Nanobody variants against an archaeal mRNA interferase

The nanobody covers a patch of an archaeal mRNA interferase where the helix near the C terminus lies beside a loop carrying a proline and a tyrosine. The helix presents a mix of charged and hydrophobic side chains, and a phenylalanine from another loop and the tail of the chain complete the surface.

Target sequence: MPTKYLKNIKPGEIWIVELSIKINNTVGHETKKTRPCLVIANSPVAKMITEIPLQSNLDTSNLPYTHLIKKSQKNKLKHDSIAVIFQMRSLDRKRFRNFLGVINDKDLIKIKTLLKDFLNL

Starting nanobody (VHH) sequence: QGQLVESGGGLVQPGGSLRLSCADAGSSLTKRLLAWYRQAPGKERELVARIDSADDTFYADFVKGRFTISRDNAKSTLYLQMNSLKPEDTAMYYCARIRFVAGEFVLYWGQGTRVTVSA

The predicted pose of the binder on its target:
Amino acid sequence: MPTKYLKNIKPGEIWIVELSIKINNTVGHETKKTRPCLVIANSPVAKMITEIPLQSNLDTSNLPYTHLIKKSQKNKLKHDSIAVIFQMRSLDRKRFRNFLGVINDKDLIKIKTLLKDFLNL
Amino acid sequence: QGQLVESGGGLVQPGGSLRLSCADAGSSLTKRLLAWYRQAPGKERELVARIDSADDTFYADFVKGRFTISRDNAKSTLYLQMNSLKPEDTAMYYCARIRFVAGEFVLYWGQGTRVTVSA
């Protein structure tokens, strides 16, 4: 019996994720939007992944609960990107299109520290 | 929630220095998102500096190099060191705690401390 399985998505990984799919059923032309996202947690039984989206508009760093991630060979980001902690979501794993790279430990520690404060822990 | 209390304001000559302090008797300021804002007469309140829970800082363009935000975790106290003060720095200075609540940023202010820079 052949076994099909998706790559195990791990915390600290950056994936290209489909974030939006509607709107074009109504008023606009807005279509699917994909974005690099940082994986924070995997709930395999629920088939859900908790992620923080990354944005390339660096003006976003003026907002609180954001963290600049410089592109690197390890993370394979095309641009320096802003982790937007206050937009954290839990999404179906099927939205995770392809693996991109891995965040360095320094950035991940900073993001987790911000997230702890965001959640009032 | 407690109440933030600022201190250290006063009258100073141009080129002088002041250190503002902020404490909260009701809660710890350690590992929190905190900021200093100021409001000059007839103007809107504006961000001066911010320090996040990871101790990274952000400064408004007008104050970079002259002001330093810091936090003493042992004393649970936020500071603003202000050097090379100019008359346009005259304002009421507020300590603020920033939270994200119900999809919005909410700021909790102190009473403020007045800084006057004049010859």
């Amino acid at each position: 019996m052949p076994t099909k399985y998706l790559k195990n998505i791990k915390p600290g990984e950056i994936w290209i994720v489909e974030l939006s799919i509607k709107i074009n059923n109504t008023v606009g032309h807005e279509t699917k939007k994909t974005r690099p996202c940082l994986v924070i947690a995997n709930s395999p039984v629920a088939k859900m992944i908790t992620e923080i989206p990354l944005q390339s508009n660096l003006d976003t760093s003026n907002l609180p609960y954001t963290h600049l991630i410089k592109k690197s060979q390890k993370n394979k980001l095309k641009h320096d990107s802003i982790a937007v902690i206050f937009q954290m979501r839990s999404l179906d794993r099927k939205r995770f299109r392809n693996f991109l790279g891995v965040i360095n430990d320094k950035d991940l520690i900073k993001i987790k520290t911000l997230l702890k404060d965001f959640l009032n822990l | 929630q407690g109440q933030l209390v600022e201190s250290g304001g006063g009258l100073v000559q141009p080129g002088g220095s002041l250190r503002l302090s902020c404490a909260d008797a009701g809660s710890s300021l350690t590992k929190r998102l905190l900021a200093w804002y100021r409001q000059a007469p007839g103007k809107e309140r504006e961000l001066v500096a911010r320090i996040d829970s990871a101790d990274d800082t952000f400064y408004a363009d007008f104050v970079k190099g002259r002001f330093t935000i810091s936090r003493d975790n042992a004393k649970s106290t936020l500071y603003l060191q202000m050097n090379s003060l100019k008359p346009e720095d005259t304002a009421m200075y507020y300590c603020a705690r920033i939270r994200f609540v119900a999809g919005e940023f909410v700021l909790y202010w102190g009473q403020g401390t007045r800084v006057t820079v004049s010859a």

Residues are numbered sequentially along each chain, without an antibody numbering scheme. On the target, the site comprises Ser61 to His67, Phe86, the helix face from Lys110 to Phe118, and the terminal Asn120 and Leu121. Nothing here is measured in a lab: the structures are predicted, and each effect is judged from the modelled interface. Each candidate is made from the reference, the best design so far, and compared with it. Its substitutions carry forward only if it becomes the new reference.

S53A, in CDR2, is predicted to bind better than the starting design. Ser53 hydrogen bonds to the backbone of target Thr113 and rests against Asp117. Alanine gives up that bond but fits against Thr113, Leu114 and Asp117 together, which suggests that a small nonpolar group suits this spot on the helix better than a hydroxyl. This candidate becomes the reference.

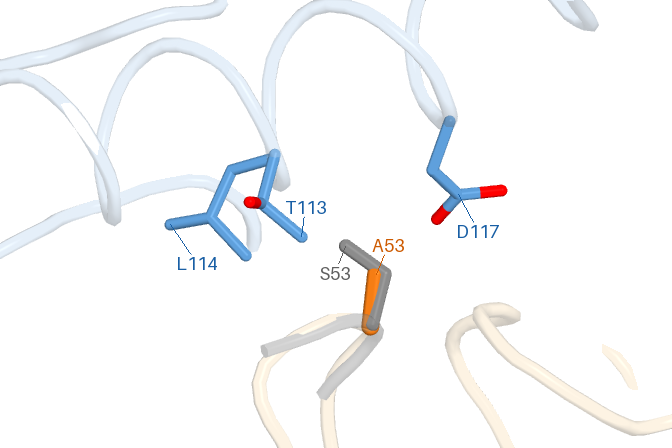
S53A beside target Thr113, Leu114 and Asp117, with the old side chain in gray, the new one in orange and target residues in blue. These views use one predicted model apiece and draw its polar contacts as dashes; a bond that most other predictions lack is treated as absent in the text.

With D52F, also in CDR2, computed binding goes down. Asp52 lies against target Leu114, and the larger ring reaches Thr113 and Asp117 as well. Binder Arg50 and Ile98 gain contacts, but Ala53 loses touch with target Asp117, and binder Asp56 loses its salt bridge to target Lys110. The ring seems to make room for itself at its neighbours' expense.

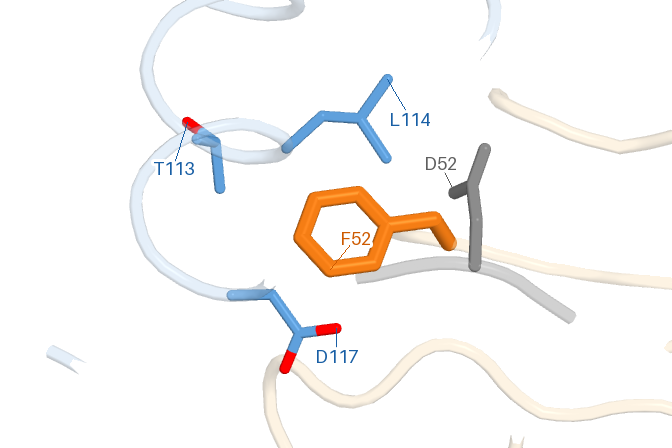
D52F with target Thr113, Leu114 and Asp117.

R50K/R97S comes out far behind in the prediction. In the reference, Arg50 of CDR2 hydrogen bonds to the backbone of target Asn62 and lies against Pro64, while Arg97 of CDR3 only grazes target Asn120. The candidate cannot be placed reliably on the target, so its contacts are unknown. Lysine keeps the charge but lacks arginine's flat guanidinium group, which may matter, though either substitution could be responsible.

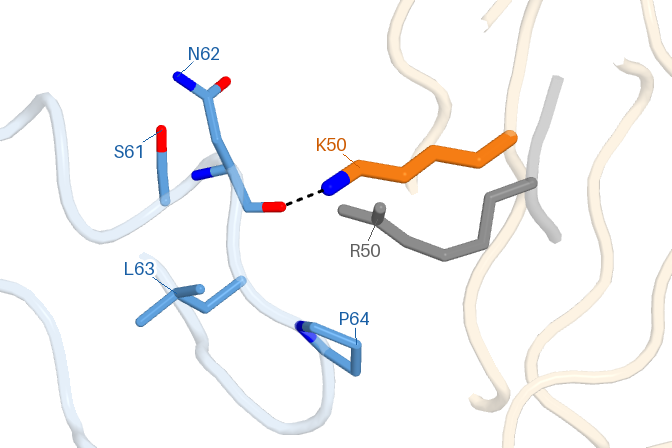
R50K with target Ser61, Asn62, Leu63 and Pro64.

R50L/F105V is predicted to bind far worse, and no dependable complex emerges. A leucine side chain cannot make Arg50's hydrogen bond, and valine is much smaller than Phe105, the CDR3 ring that sits against target Pro64, Tyr65 and Phe86. Both plausibly loosen the hold around Pro64, but their effects cannot be separated.

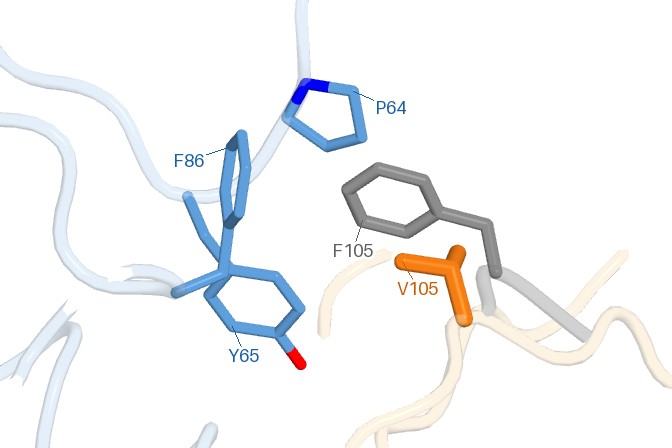
F105V, laid onto the earlier design's pose, with target Pro64, Tyr65 and Phe86.

For D52K/D56G, computed binding goes down sharply and the binder's position becomes uncertain. The pair replaces the aspartate beside target Leu114 with a long cation and removes the one that pairs with target Lys110. CDR2 thus becomes much more positive next to a target lysine, a likely cost that cannot be assigned to either substitution alone.

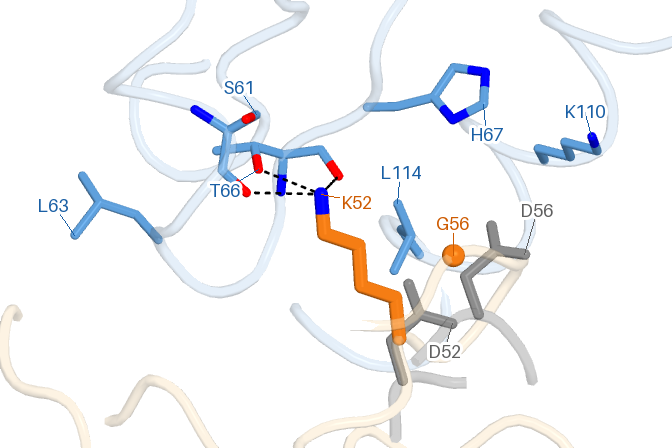
D52K/D56G with target residues including His67, Lys110 and Leu114.

K31G/F58K comes out ahead in the prediction. Position 31, in CDR1, only brushes target Asp117 as either lysine or glycine. In CDR2, Phe58 rests on target Asn62, whereas Lys58 just reaches Ser61. These contacts do little to explain the gain, but binder Arg32 acquires a hydrogen bond to the backbone of target Leu121, perhaps through a small adjustment of CDR1. Both substitutions enter the reference, with their separate contributions unknown.

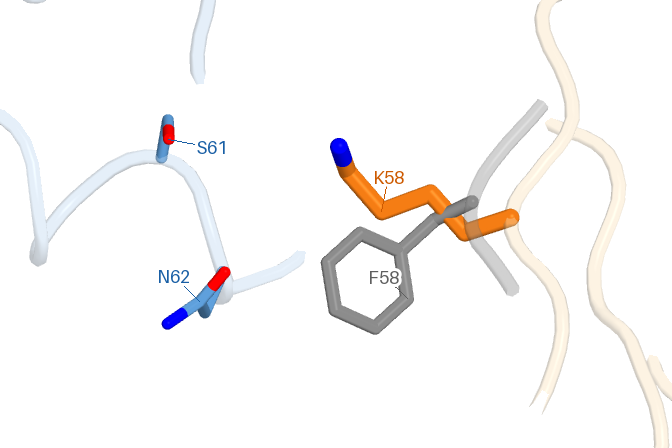
F58K with target Ser61 and Asn62.

A54D/F100I is predicted to bind much worse. In CDR2, Asp54 keeps alanine's contacts with target Lys110 and Thr113 and adds a salt bridge to that lysine. In CDR3, Ile100 meets the same target rings as Phe100, namely Tyr65, Phe86 and Phe118, while binder Phe105 loses contact with Tyr65. Isoleucine may fill this aromatic cluster less well, or aspartate may be costly to shield from water. Either way, a new salt bridge does not guarantee a better design.

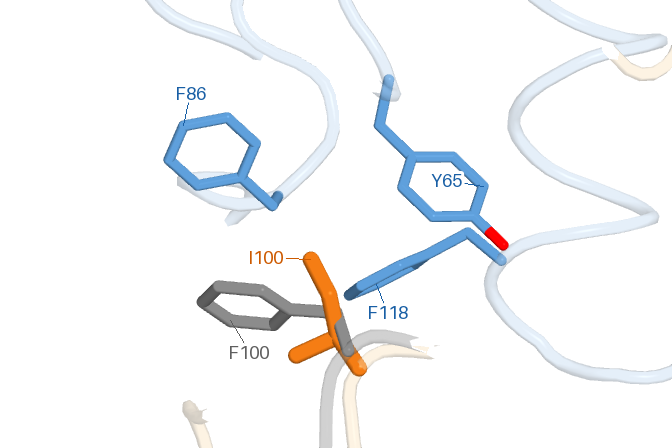
F100I with target Tyr65, Phe86 and Phe118.

R32K leaves computed binding about the same. Arg32 forms a salt bridge with target Asp117, lies against Asn120 and bonds to the backbone of Leu121. Lysine retains only a glancing contact with Asp117, and binder Arg97 also loses a hydrogen bond to target Asn120. The contacts do not explain this tolerance, although exposed polar interactions often contribute little because water competes for them. The reference keeps Arg32.

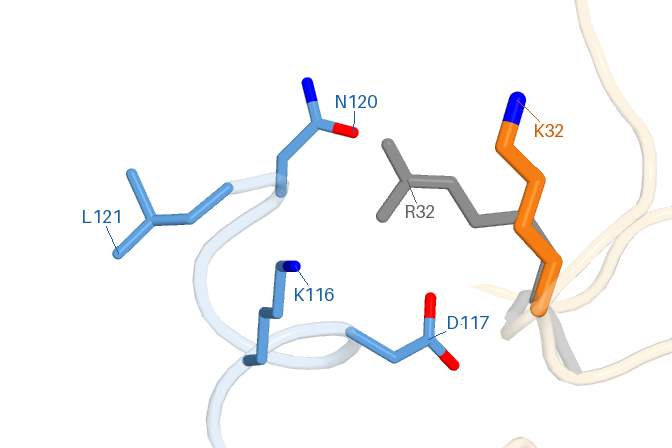
R32K with target Lys116, Asp117, Asn120 and Leu121.

F105Y comes out roughly level in the prediction. Tyrosine stays against target Pro64 and adds a hydrogen bond to its backbone, but gives up phenylalanine's contacts with Tyr65 and Phe86. The polar gain and the packing loss appear to cancel, and Phe105 stays.

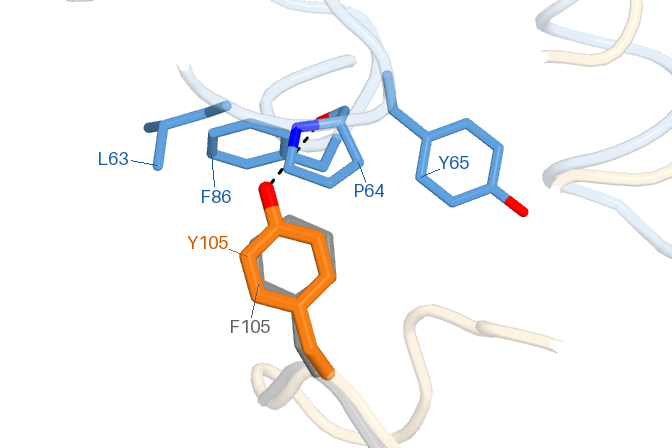
F105Y with target Leu63, Pro64, Tyr65 and Phe86.

D56I is predicted to bind worse. The salt bridge from Asp56 to target Lys110 disappears, and isoleucine finds no lasting contact in its place. As a lone substitution, it suggests that the negative charge opposite this lysine is useful.

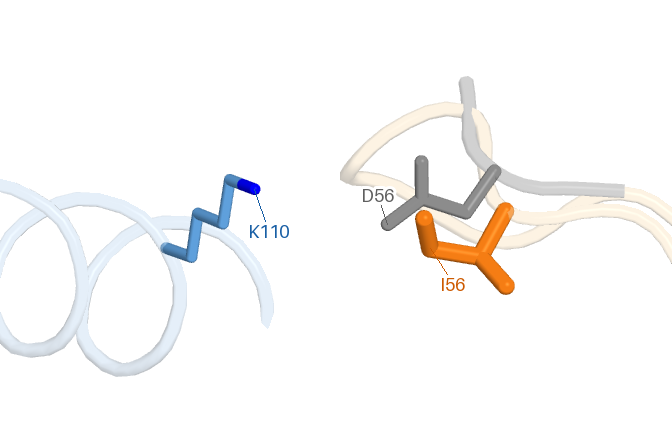
D56I with target Lys110.

With A53R, computed binding goes down steeply. Arginine forms a salt bridge with target Asp117, but it loses alanine's contact with Leu114 and brings a positive charge close to target Lys116. Binder Lys58 and Ile98 gain contacts, while binder Leu33 and Arg97 lose their bonds to target Asp117, and Arg32 loses its bond to target Leu121. Crowding and charge repulsion probably outweigh the new pairing.

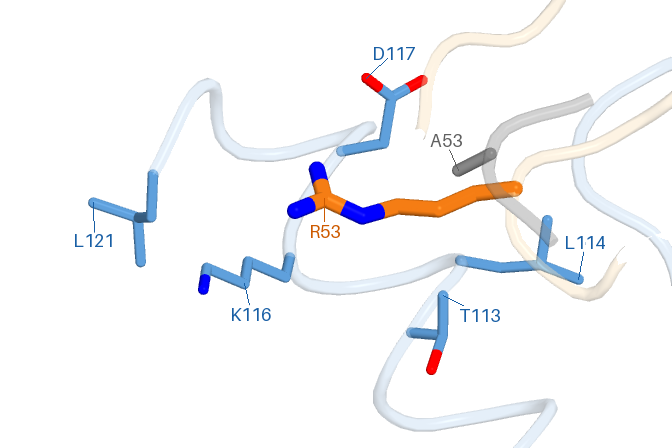
A53R with target Thr113, Leu114, Lys116, Asp117 and Leu121.

L33K, in CDR1, falls far behind in the prediction and yields no trustworthy binding geometry. Leu33 rests its side chain on target Pro64 and Tyr65 while its backbone hydrogen bonds to Asp117. Despite that nearby acid, a long charged side chain is probably hard to accommodate beside the two target rings.

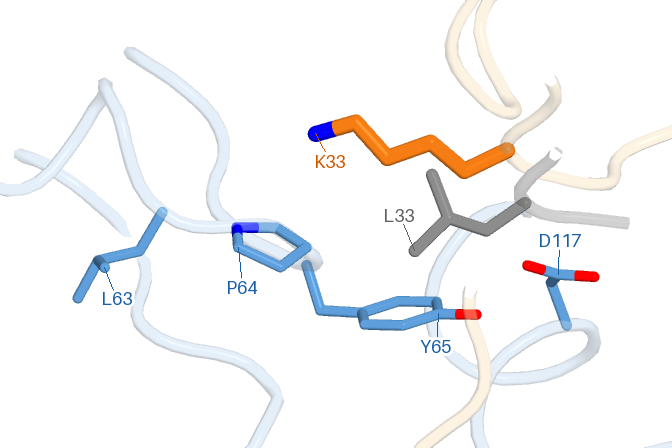
L33K with target Leu63, Pro64, Tyr65 and Asp117.

With L33T, computed binding goes up. Threonine gives up leucine's contacts with target Pro64 and Tyr65, keeps the backbone bond to Asp117 and adds a side-chain hydrogen bond to the same residue. Binder Ile98 now settles against target Pro64, and Phe105 exchanges target Tyr65 for Leu63. The short hydroxyl side chain appears to satisfy the aspartate while letting CDR3 cover the proline. Thr33 joins the reference.

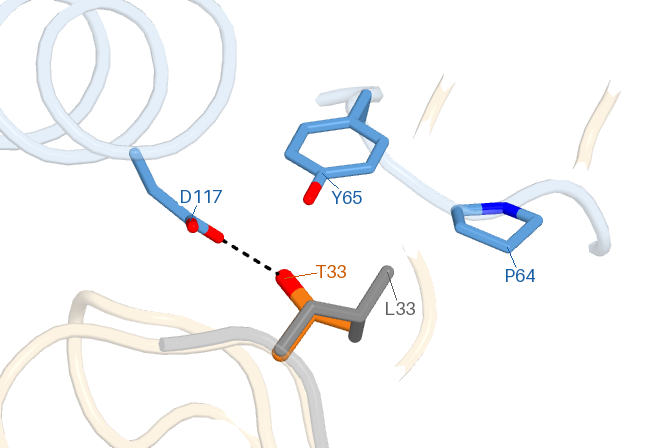
L33T with target Pro64, Tyr65 and Asp117.

R50Y/F100M is predicted to bind far worse. Tyr50 keeps arginine's contacts with target Asn62 and Pro64 and adds a bond to the backbone of Leu63. Met100 still meets target Tyr65, Phe86 and Phe118, though binder Phe105 loses contact with Leu63. Such similar contacts hardly account for the drop. The missing charge at 50 or the missing ring at 100 could each contribute.

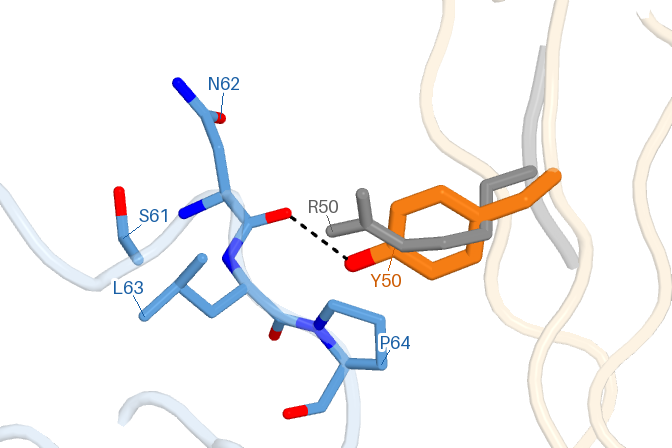
R50Y with target Ser61, Asn62, Leu63 and Pro64.

A53R, now on the reference carrying Thr33, again comes out far behind in the prediction. Here arginine bonds to the backbone of target Leu121 and makes no salt bridge with Asp117. As before, it leaves Leu114, approaches Lys116 and costs binder Arg97 its salt bridge to target Asp117. The same result in two backgrounds supports the idea that this site has little tolerance for a large cation.

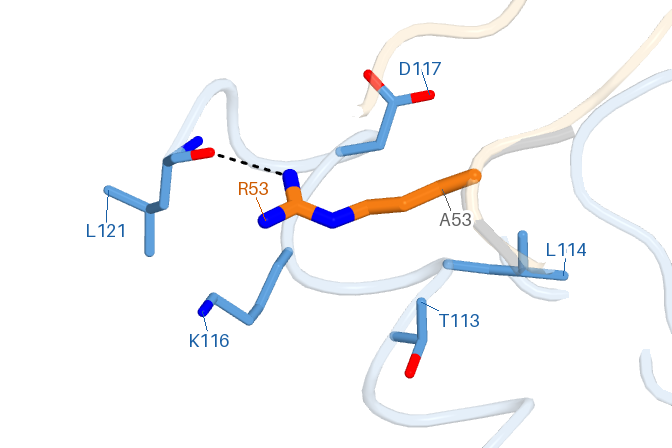
A53R beside target Thr113, Leu114, Lys116, Asp117 and Leu121.

For I98F/R99T, in CDR3, computed binding goes down by a wide margin. Phe98 still touches target Pro64 but lacks the backbone hydrogen bond that Ile98 makes to Tyr65. Thr99 loses arginine's contact with target Asn120 and only skims Tyr65. Elsewhere, binder Arg32 switches its hydrogen bond from target Leu121 to Asn120, Ala53 leaves target Leu114, and Arg97 loses its salt bridge. This spread suggests that the pair shifts how the binder sits.

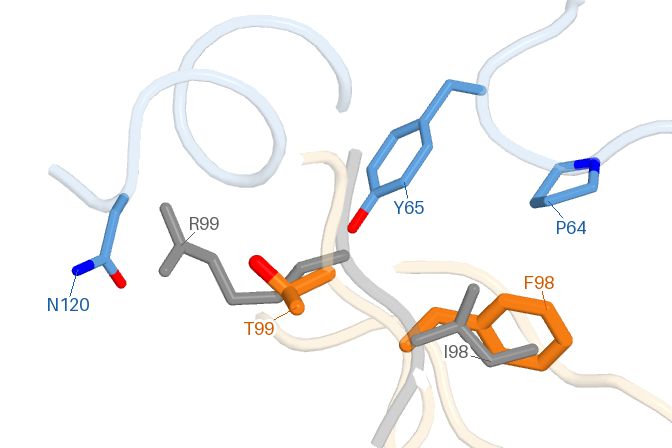
I98F/R99T with target Pro64, Tyr65 and Asn120.

R32K/T33N is predicted to bind much worse. Lys32 loses arginine's bonds to target Asp117 and Leu121, and Asn33 keeps only the backbone bond to Asp117. Binder Arg50 trades its contact with target Pro64 for a bond to the Ser61 backbone, and binder Arg97 loses its bond to target Asn120. R32K alone is about neutral, which casts suspicion on asparagine, but that comparison has Leu33 in place and the two substitutions may interact.

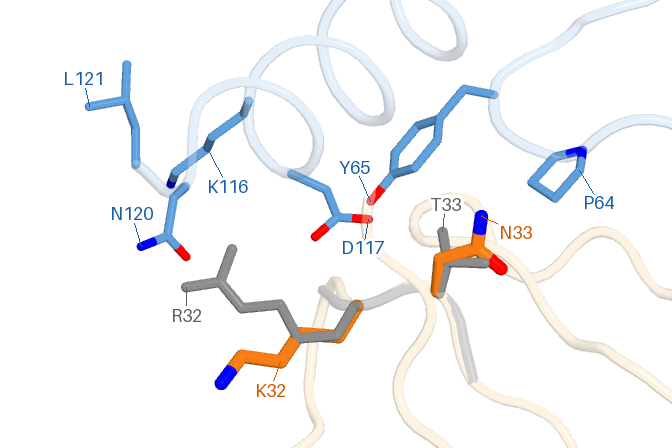
R32K/T33N with target residues including Pro64, Asp117, Asn120 and Leu121.

D56Y/F105M ends up far behind in the prediction. Tyr56 loses the salt bridge to target Lys110 and makes no stable contact. Met105 keeps target Pro64 and picks up Tyr65, but lets go of Leu63 and Phe86, and binder Arg97 loses its salt bridge to target Asp117. The result agrees with D56I, and losing the ring at 105 may add to the cost.

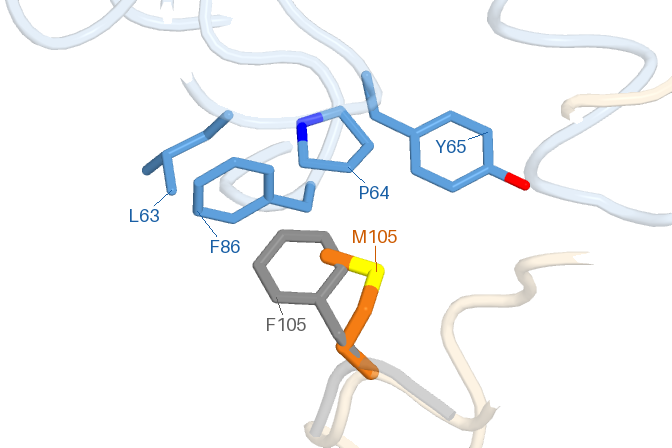
F105M with target Leu63, Pro64, Tyr65 and Phe86.

The best design overall is the reference carrying K31G/L33T/S53A/F58K. It is predicted to bind far better than the starting design, and its interface is modelled with confidence.

Final sequence: QGQLVESGGGLVQPGGSLRLSCADAGSSLTGRTLAWYRQAPGKERELVARIDAADDTKYADFVKGRFTISRDNAKSTLYLQMNSLKPEDTAMYYCARIRFVAGEFVLYWGQGTRVTVSA

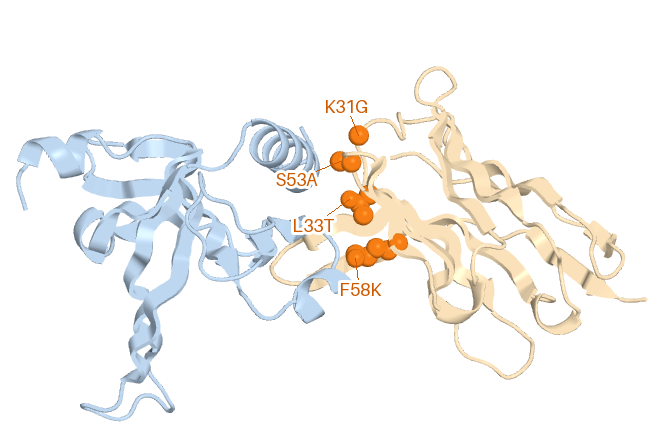
The whole final complex, with the target in pale blue, the binder in pale orange and the side chains that differ from the start as orange spheres.

Against this target, the predictions favor a binder that surrounds Asp117 with polar partners and keeps small side chains against the helix. Binder Thr33 bonds to that aspartate through both backbone and hydroxyl, and Arg32 and Arg97 form salt bridges with it, although lysine is tolerated at 32 alongside Leu33. In CDR2, the favored set is Asp52 beside target Leu114, Ala53 and Ala54 against the helix, and an acidic Asp56 facing target Lys110. Binder Gly31 and Lys58 are favored as a pair, despite making little direct contact.

On the other side of the site, the predictions favor hydrophobic cover from CDR3: Ile98 on target Pro64, Phe100 among target Tyr65, Phe86 and Phe118, and either phenylalanine or tyrosine at 105. Binder Arg50 holds the backbone of target Asn62, and Arg99 lies against target Asn120. The case for keeping binder positions 50, 54 and 97 to 100 rests on paired substitutions and is less certain. The predictions argue against a bulky ring at 52, long positive side chains at 33 or 53, removing the acid at 56, and adding a contact where it displaces those of neighbouring residues.